Changing a nanobody against HypA

The target is the hydrogenase maturation factor HypA from Moorella glycerini: MNCMHELALMQGILDVVTKNAHSYGLRRITKIKLVIGKLRAVVPDSLEFCFTTLKEDIPLIAQGELEVEIKEIEGSCRRCSHQFLVEGYRFRCPQCECTDVDIVSGSELYVDYIEGD

The starting nanobody, numbered sequentially rather than by an antibody scheme: QVQLQESGGGLVQAGGSLRLSCAASGNTLSRNDVGWYRQAPGKEREFVAGINFLGSTNYADSVKGRFTISRDNAKNTVYLQMNSLKPEDTAVYYCAVDRIDLGPDIGLKEYWGQGTQVTVSS

Predicted starting complex, target first:
């Protein structure tokens, strides 16, 4: 497990989330919800581990929880406009066999919301 | 990618009412800061009303008591109820949402709709 990628990502998330929460005068963050597309190749367990480790040094988040939603890879065929789930990284339209496919879901990387008081 | 669409604008006589809607193709409006802004010709865009992710609202002084922002989380929609409209309320009205994006640059980003025209005739 290469935690260097997830650690850097989590540090960035917590920096931005902390700054945002302070601007609202929150005294604590109880939840951070992330949306991550499968194409980002983020390992959720590694990300959770990094969160648990890093939050210990941040009183604002120390009691907070992380929720991660993984978005599946969806493609849209450029030839016939059929929209389908991409399985096994096979970028081929199941309707017309064309390999010229737009990715319409699976590349997401954002904070969906935070909760706090 | 956040896609916002305003609706509900139009022509109305002074003293009248309109209700603007902002809908999103996604889940963005229910849990993030959302604001209404307006821009009259030749003027800078100005803040009108906002609702933060905690549900607290705030308003520009020029619209307090006349406009009400609200959010329907089940419909992922934000509304602006505009009462007692005045000719000076004539503008293109935009909704905007703030979201923390995580790449390629991590940061709070604003996403804007295309706008809806409100015209108040005297």
């Amino acid at each position: 497990m290469n935690c260097m990628h997830e650690l850097a990502l989590m540090q960035g998330i917590l920096d931005v989330v902390t700054k945002n929460a302070h601007s609202y005068g929150l005294r604590r963050i109880t939840k951070i919800k992330l949306v991550i597309g499968k194409l980002r190749a983020v390992v959720p367990d590694s990300l959770e581990f990094c969160f648990t480790t890093l939050k210990e040094d941040i009183p604002l988040i120390a009691q907070g929880e992380l929720e991660v939603e993984i978005k599946e890879i969806e493609g849209s065929c450029r030839r016939c406009s059929h929209q389908f789930l991409v399985e096994g990284y096979r970028f081929r339209c199941p309707q017309c066999e064309c390999t010229d496919v737009d990715i319409v879901s699976g590349s997401e990387l954002y904070v969906d919301y935070i909760e706090g008081d | 990618q956040v896609q916002l669409q305003e609706s509900g604008g139009g022509l109305v006589q002074a003293g009248g009412s309109l209700r603007l809607s902002c809908a999103a193709s996604g889940n963005t409006l229910s849990r993030n800061d959302v604001g209404w802004y307006r821009q009259a010709p030749g003027k800078e865009r100005e803040f009108v009303a906002g609702i933060n992710f905690l549900g607290s609202t705030n308003y520009a002084d020029s619209v307090k008591g006349r406009f009400t922002i609200s959010r329907d989380n089940a419909k992922n929609t934000v509304y602006l109820q505009m009462n007692s409209l005045k000719p000076e309320d004539t503008a293109v009205y935009y909704c905007a949402v703030d979201r923390i994006d995580l790449g390629p640059d991590i940061g709070l980003k604003e996403y804007w709709g295309q706008g809806t025209q409100v015209t108040v005739s005297s």

All structures and binding effects here are computed, and none has been measured.

What does L108→N do in the binder's CDR3? This mutant is expected to be a stronger binder, and it becomes the template, the best design so far. The leucine only grazed V16 and N20 on a target helix, whereas asparagine hydrogen-bonds to N20. An amide both donates and accepts hydrogen bonds, which probably suits this polar neighbor.

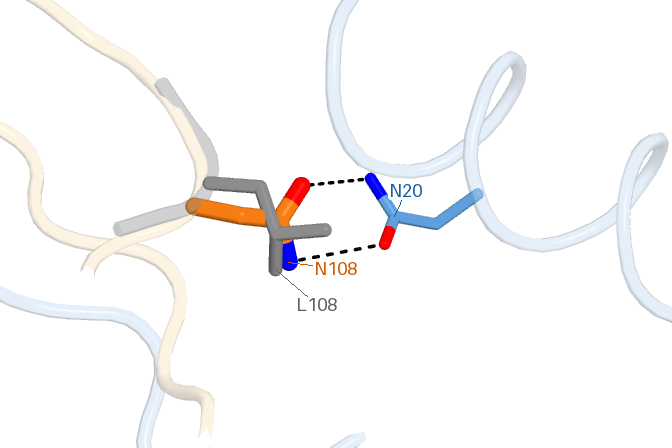
L108→N beside target N20, with the old side chain in gray, the new one in orange and target residues in blue. These views use one predicted model apiece and draw its polar contacts as dashes; only those that persist from model to model count as bonds in the text.

How does N52→D + G103→Y fare? It is predicted to diminish binding sharply, and the template stays. Binder N52, in CDR2, rested against target Y24, while G103, in CDR3, brushed target L109. The mutant cannot be placed reliably on the target, so there are no new contacts to explain the drop.

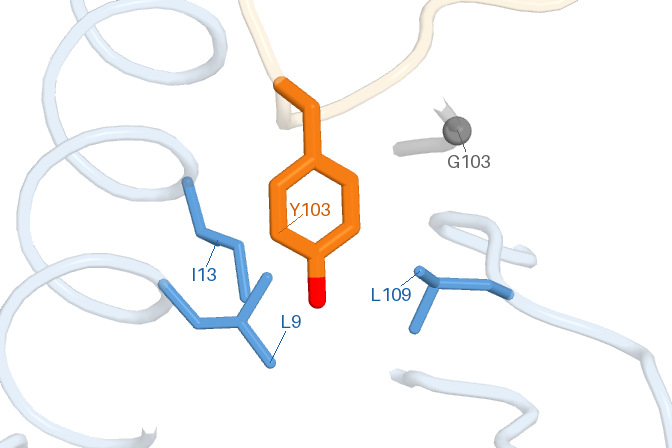
G103→Y near target L9, I13 and L109, with the mutant overlaid on the earlier pose.

What about R31→K + S56→K + N58→D + G103→Y? This set is predicted to boost binding, and all of it enters the template. In CDR1, lysine preserves the arginine's contact with target Y113 and its salt bridge to E115. Positions 56 and 58, in CDR2, make no lasting contact before or after. The visible gain is Y103, whose ring lies against target R40 and L109, although this mutant alone cannot assign the credit.

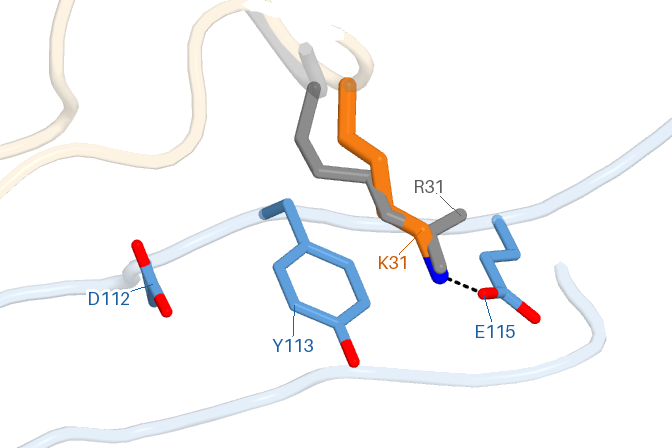
R31→K beside target D112, Y113 and E115.

Where does D33→G + I100→Y + L102→G + Y103→F lead? To a much weaker expected binder with no dependable pose, so it is dropped. In the template, CDR1's D33 hydrogen-bonds to target Y24. In CDR3, I100 and L102 pair their backbones with target V111 and L109, as neighboring strands do in a sheet, while their side chains cover hydrophobic residues including V16 and I13. The glycines remove interface side chains and the aromatic swaps alter others, so no single cause stands out.

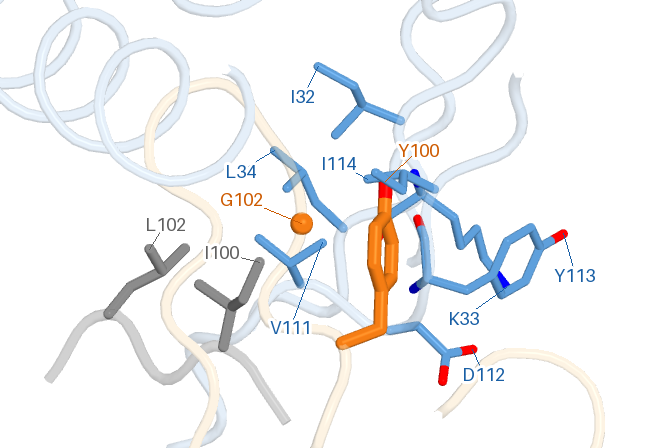
I100→Y + L102→G overlaid on the earlier pose, near target I32 to L34 and V111 to I114.

And K31→H + F53→W + Y103→D + N108→L? Predicted binding falls steeply, and none of these is kept. H31 trades the salt bridge with target E115 for a hydrogen bond, and L108 gives up the hydrogen bond to N20. In CDR2, W53 meets the same target residues as phenylalanine did: Y24, L26 and I114. D103 gains a salt bridge to R40, and I100 picks up contact with N20, but these evidently do not compensate. Leucine had already done less well at 108, so it plausibly contributes.

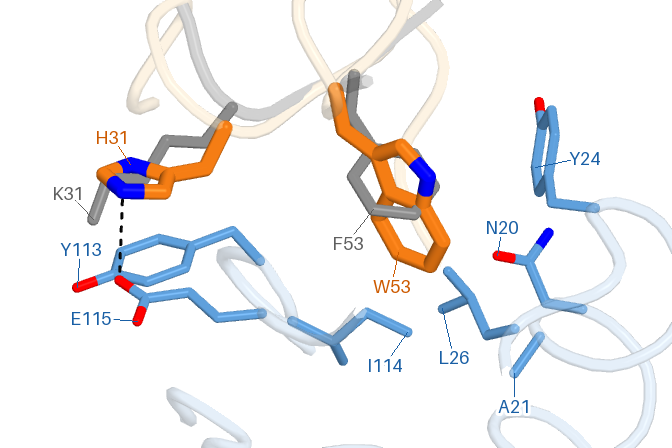
F53→W + K31→H with target residues including Y24, L26, Y113, I114 and E115.

What happens with N32→R in CDR1? Binding is predicted to stay about the same, so the template is unchanged. Arginine retains the hydrogen bond to the backbone of target D112 and adds close contact and a salt bridge with that residue, while I100 again reaches N20. The new charge pairing may earn little because it costs water contacts and fixes a flexible side chain in place.

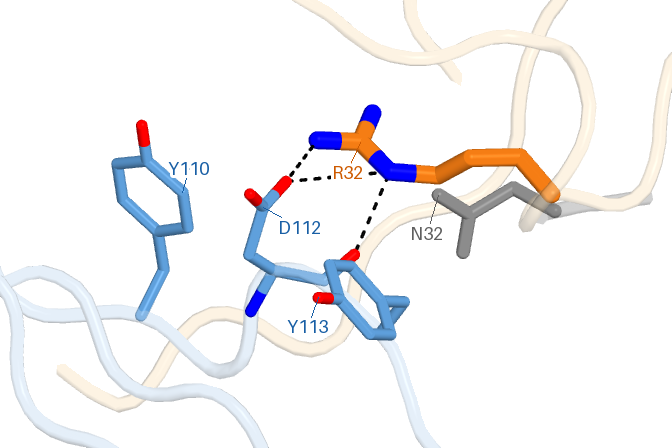
N32→R beside target Y110, D112 and Y113.

How about N52→I? This mutant is expected to be a weaker binder and is set aside. Asparagine leaned on target Y24, but isoleucine makes no consistent contact with the target. A branched hydrophobic side chain may fit this part of CDR2 less well than a small polar one.

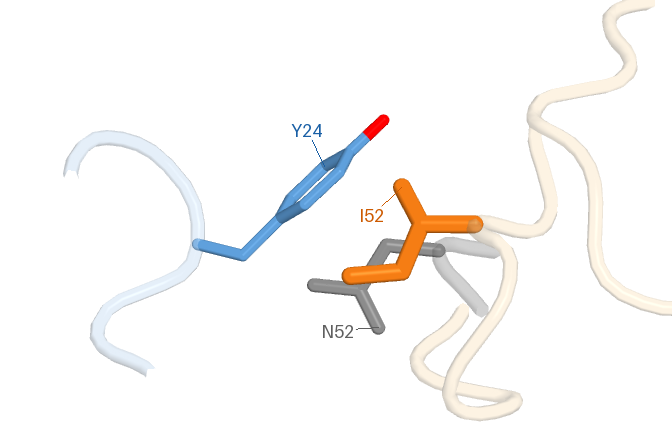
N52→I near target Y24.

What comes of D101→W + L102→F in CDR3? The pair is predicted to diminish binding greatly, yields no trustworthy pose, and is discarded. D101 only skimmed target L109 and Y110, whereas L102 nestled among I13, L109, Y110 and V111. Adjacent aromatic rings may be too bulky for the stretch that pairs with the target strand, though either could be responsible.

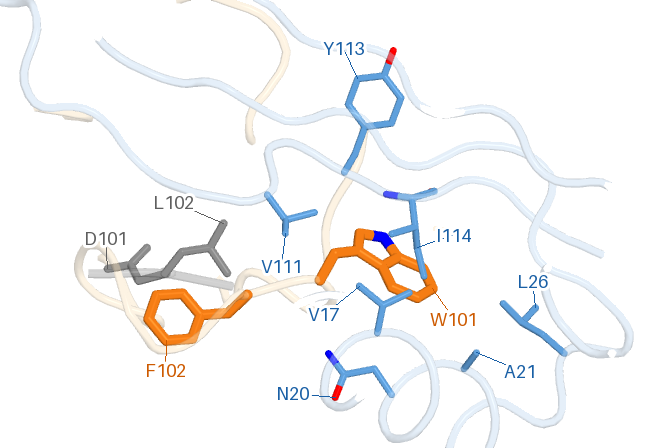
D101→W + L102→F overlaid on the earlier pose, with target residues including V17, N20, V111 and Y113.

What is the effect of N52→D + F53→L in CDR2? A stronger binder is expected, and this becomes the template. D52 has only slight contact with target Y24, and L53 keeps Y24 and I114 but lets go of L26. Binder I100 gains N20, as it also did in mutants that brought no benefit, so the contacts do not readily explain the improvement. The template now holds both N52→D and G103→Y, which did badly together earlier. Their effect apparently depends on the surrounding sequence.

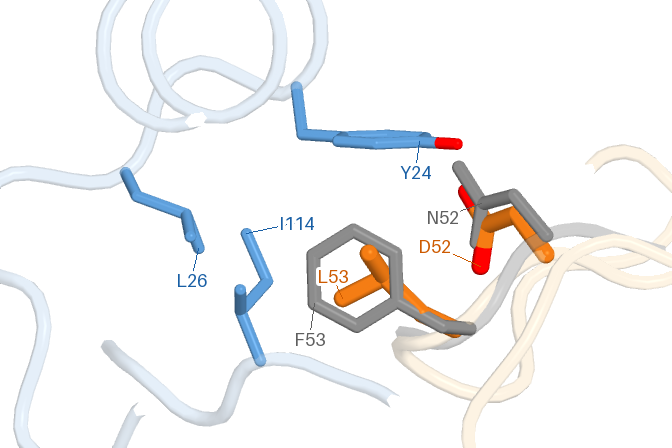
F53→L + N52→D beside target Y24, L26 and I114.

How does L54→F + N108→Y turn out? It is predicted to diminish binding by a wide margin and is not adopted. In CDR2, F54 keeps the leucine's contact with target L26 and adds Y24. Y108 still hydrogen-bonds to target N20 and now presses against it too. These extra contacts give no account of the loss, which cannot be pinned on either ring.

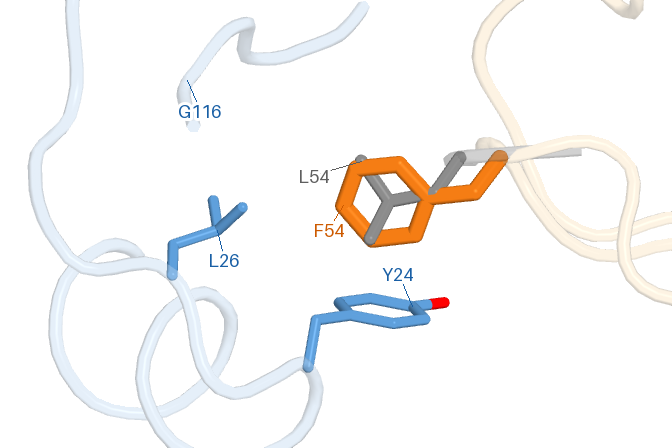
L54→F near target Y24, L26 and G116.

What does Y103→G do on its own? The mutant is expected to be a far weaker binder, so tyrosine stays. Glycine loses target R40 and hardly reaches L109. Over in CDR1, binder T28 loses its hydrogen bonds to target D112 and its contact with Y113, which binder N27 touches instead. This isolates position 103 and suggests that the ring, well suited to lying against arginine and leucine, helps steady the whole pose.

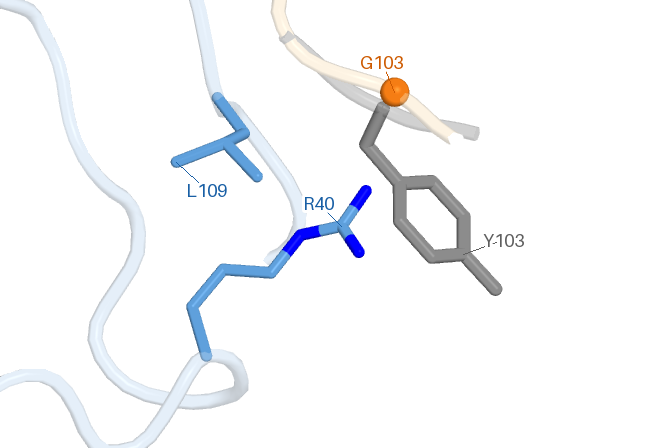
Y103→G beside target R40 and L109.

What about G26→S in CDR1? Predicted binding drops heavily, and the template holds. The glycine was in faint contact with target Y110, and serine is in equally faint contact with D112. More tellingly, nearby T28 loses its backbone hydrogen bond to D112 and its contact with Y113. Glycine can adopt backbone angles that are costly for other residues, and the loop may need them.

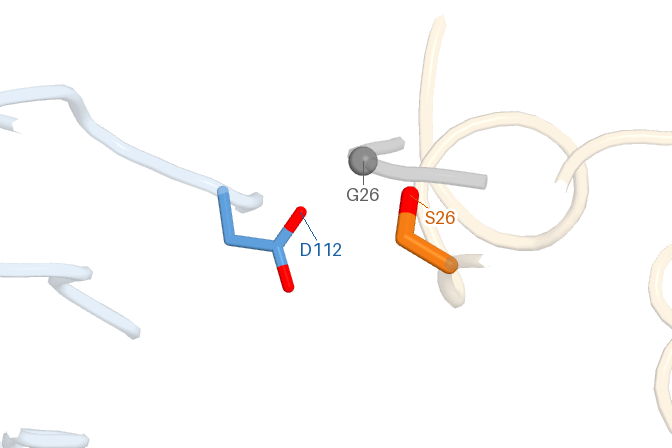
G26→S near target D112, with the previous binder overlaid on the new pose.

Where does D52→V + L53→I + D101→N + Y103→F land? It is expected to be a much weaker binder, with no convincing placement, and is left behind. The template's L53 meets target Y24 and I114, its Y103 meets R40 and L109, and both aspartates touch the target only lightly. Valine at 52 echoes the unfavorable isoleucine there, but the changes cannot be separated.

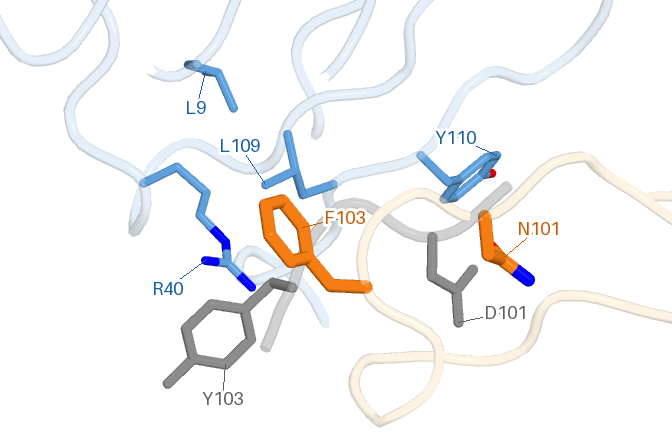
Y103→F + D101→N near target L9, R40, L109 and Y110.

What does I100→F bring? It is predicted to diminish binding severely, so isoleucine is retained. Binder I100 fits against V16 and N20 of the target helix and V111 of the strand, with its backbone bonded to V111. With phenylalanine, no reliable pose emerges. The space between helix and strand probably cannot take a ring, which would also fit the earlier mutant carrying tyrosine here.

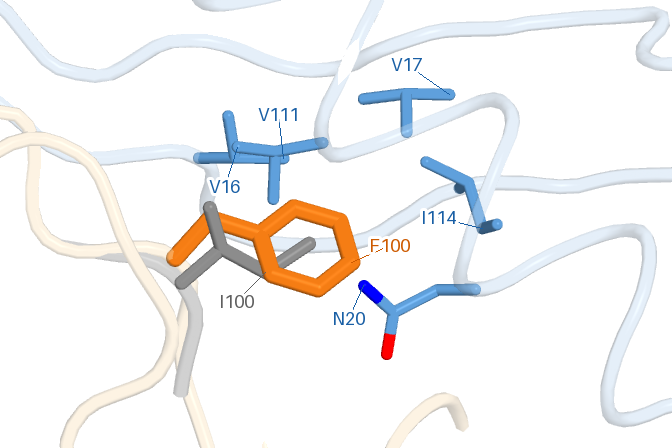
I100→F among target V16, V17, N20, V111 and I114.

How does G26→D compare with the template? A far weaker binder is expected, and glycine stays. Aspartate skims target Y110 just as glycine did, but binder T28 loses its hydrogen bonds to D112 and its hold on Y113. Serine and aspartate both dislodge T28, which points to loop shape more than charge.

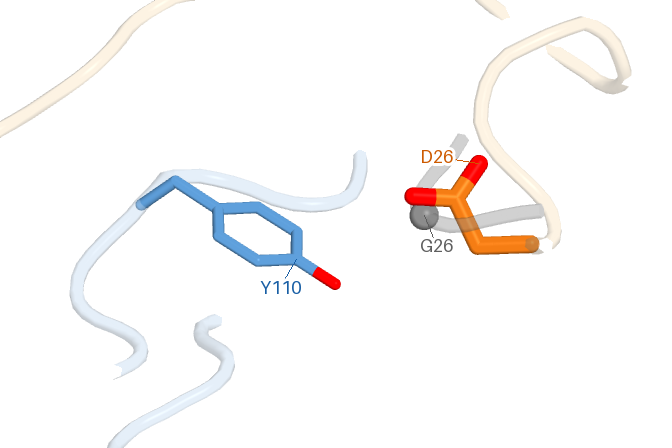
G26→D near target Y110.

What follows from L102→V? This change is predicted to diminish binding substantially and is not carried forward. Leucine reaches target L9, I13, L109, Y110 and V111. The shorter valine keeps only I13 and L109, and the backbone hydrogen bond to L109 disappears. Leucine's length and shape seem to let it fill this hydrophobic patch while its backbone stays paired.

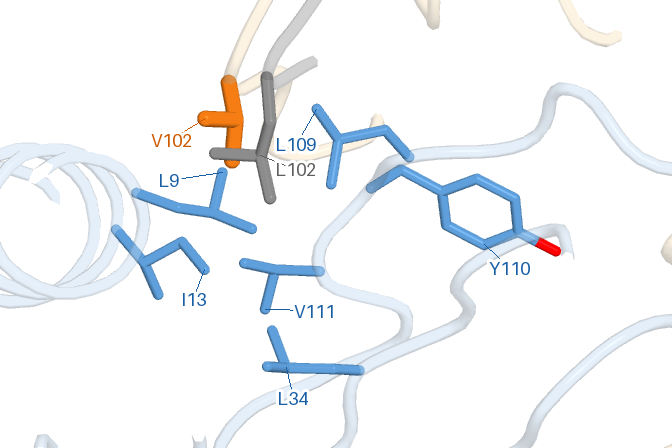
L102→V among target L9, I13, L34, L109, Y110 and V111.

And L53→P? The mutant is expected to be a much weaker binder, leaving the template in place. Proline still touches target Y24 but loses I114. Binder I100 gains V17, while T28 loses its backbone bond to D112 and its contact with Y113. Proline's short, rigid ring may both shorten CDR2's reach and shift how the nanobody sits.

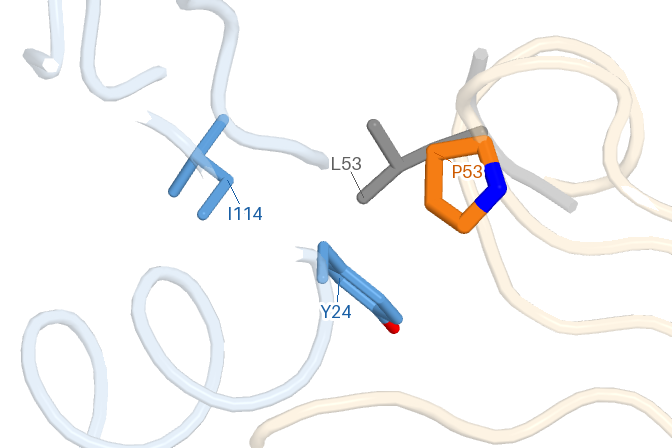
L53→P beside target Y24 and I114.

The best design carries R31→K + N52→D + F53→L + S56→K + N58→D + G103→Y + L108→N. Its modelled interface is confident, and it is expected to be a far stronger binder than the starting nanobody.

Its sequence is: QVQLQESGGGLVQAGGSLRLSCAASGNTLSKNDVGWYRQAPGKEREFVAGIDLLGKTDYADSVKGRFTISRDNAKNTVYLQMNSLKPEDTAVYYCAVDRIDLYPDIGNKEYWGQGTQVTVSS

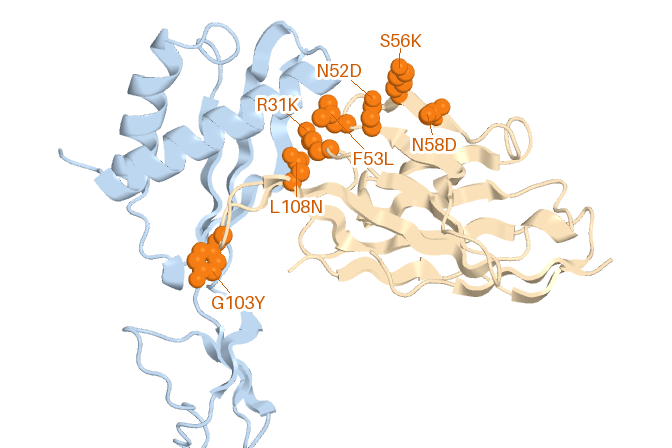
The final complex, with the target in pale blue, the binder in pale orange and side chains that differ from the start as orange spheres.

For HypA, the predictions favor a CDR3 that pairs its backbone with target L109 and V111 and lays aliphatic side chains against the neighboring helix. Binder I100 and L102 form this core, flanked by R99 on target Y110 and I106 on G12 and V16. Tyrosine is favored at binder position 103, against target R40 and L109, and a small amide at 108, facing N20.

CDR1 follows the same target strand, with T28 and N32 bonding to D112 and a positive residue at 31 pairing with E115. Its D33 hydrogen-bonds to target Y24. In CDR2, the predictions favor a small polar residue at 52 and leucines at 53 and 54 to cover target Y24, I114 and L26.

They argue against replacing binder G26, putting a ring at 100, shortening the side chain at 102, removing the one at 103, or using isoleucine at 52 or proline at 53. Added bulk and extra salt bridges do not reliably raise predicted binding, so the safer course is to preserve the backbone pairing and the loop shapes that support it.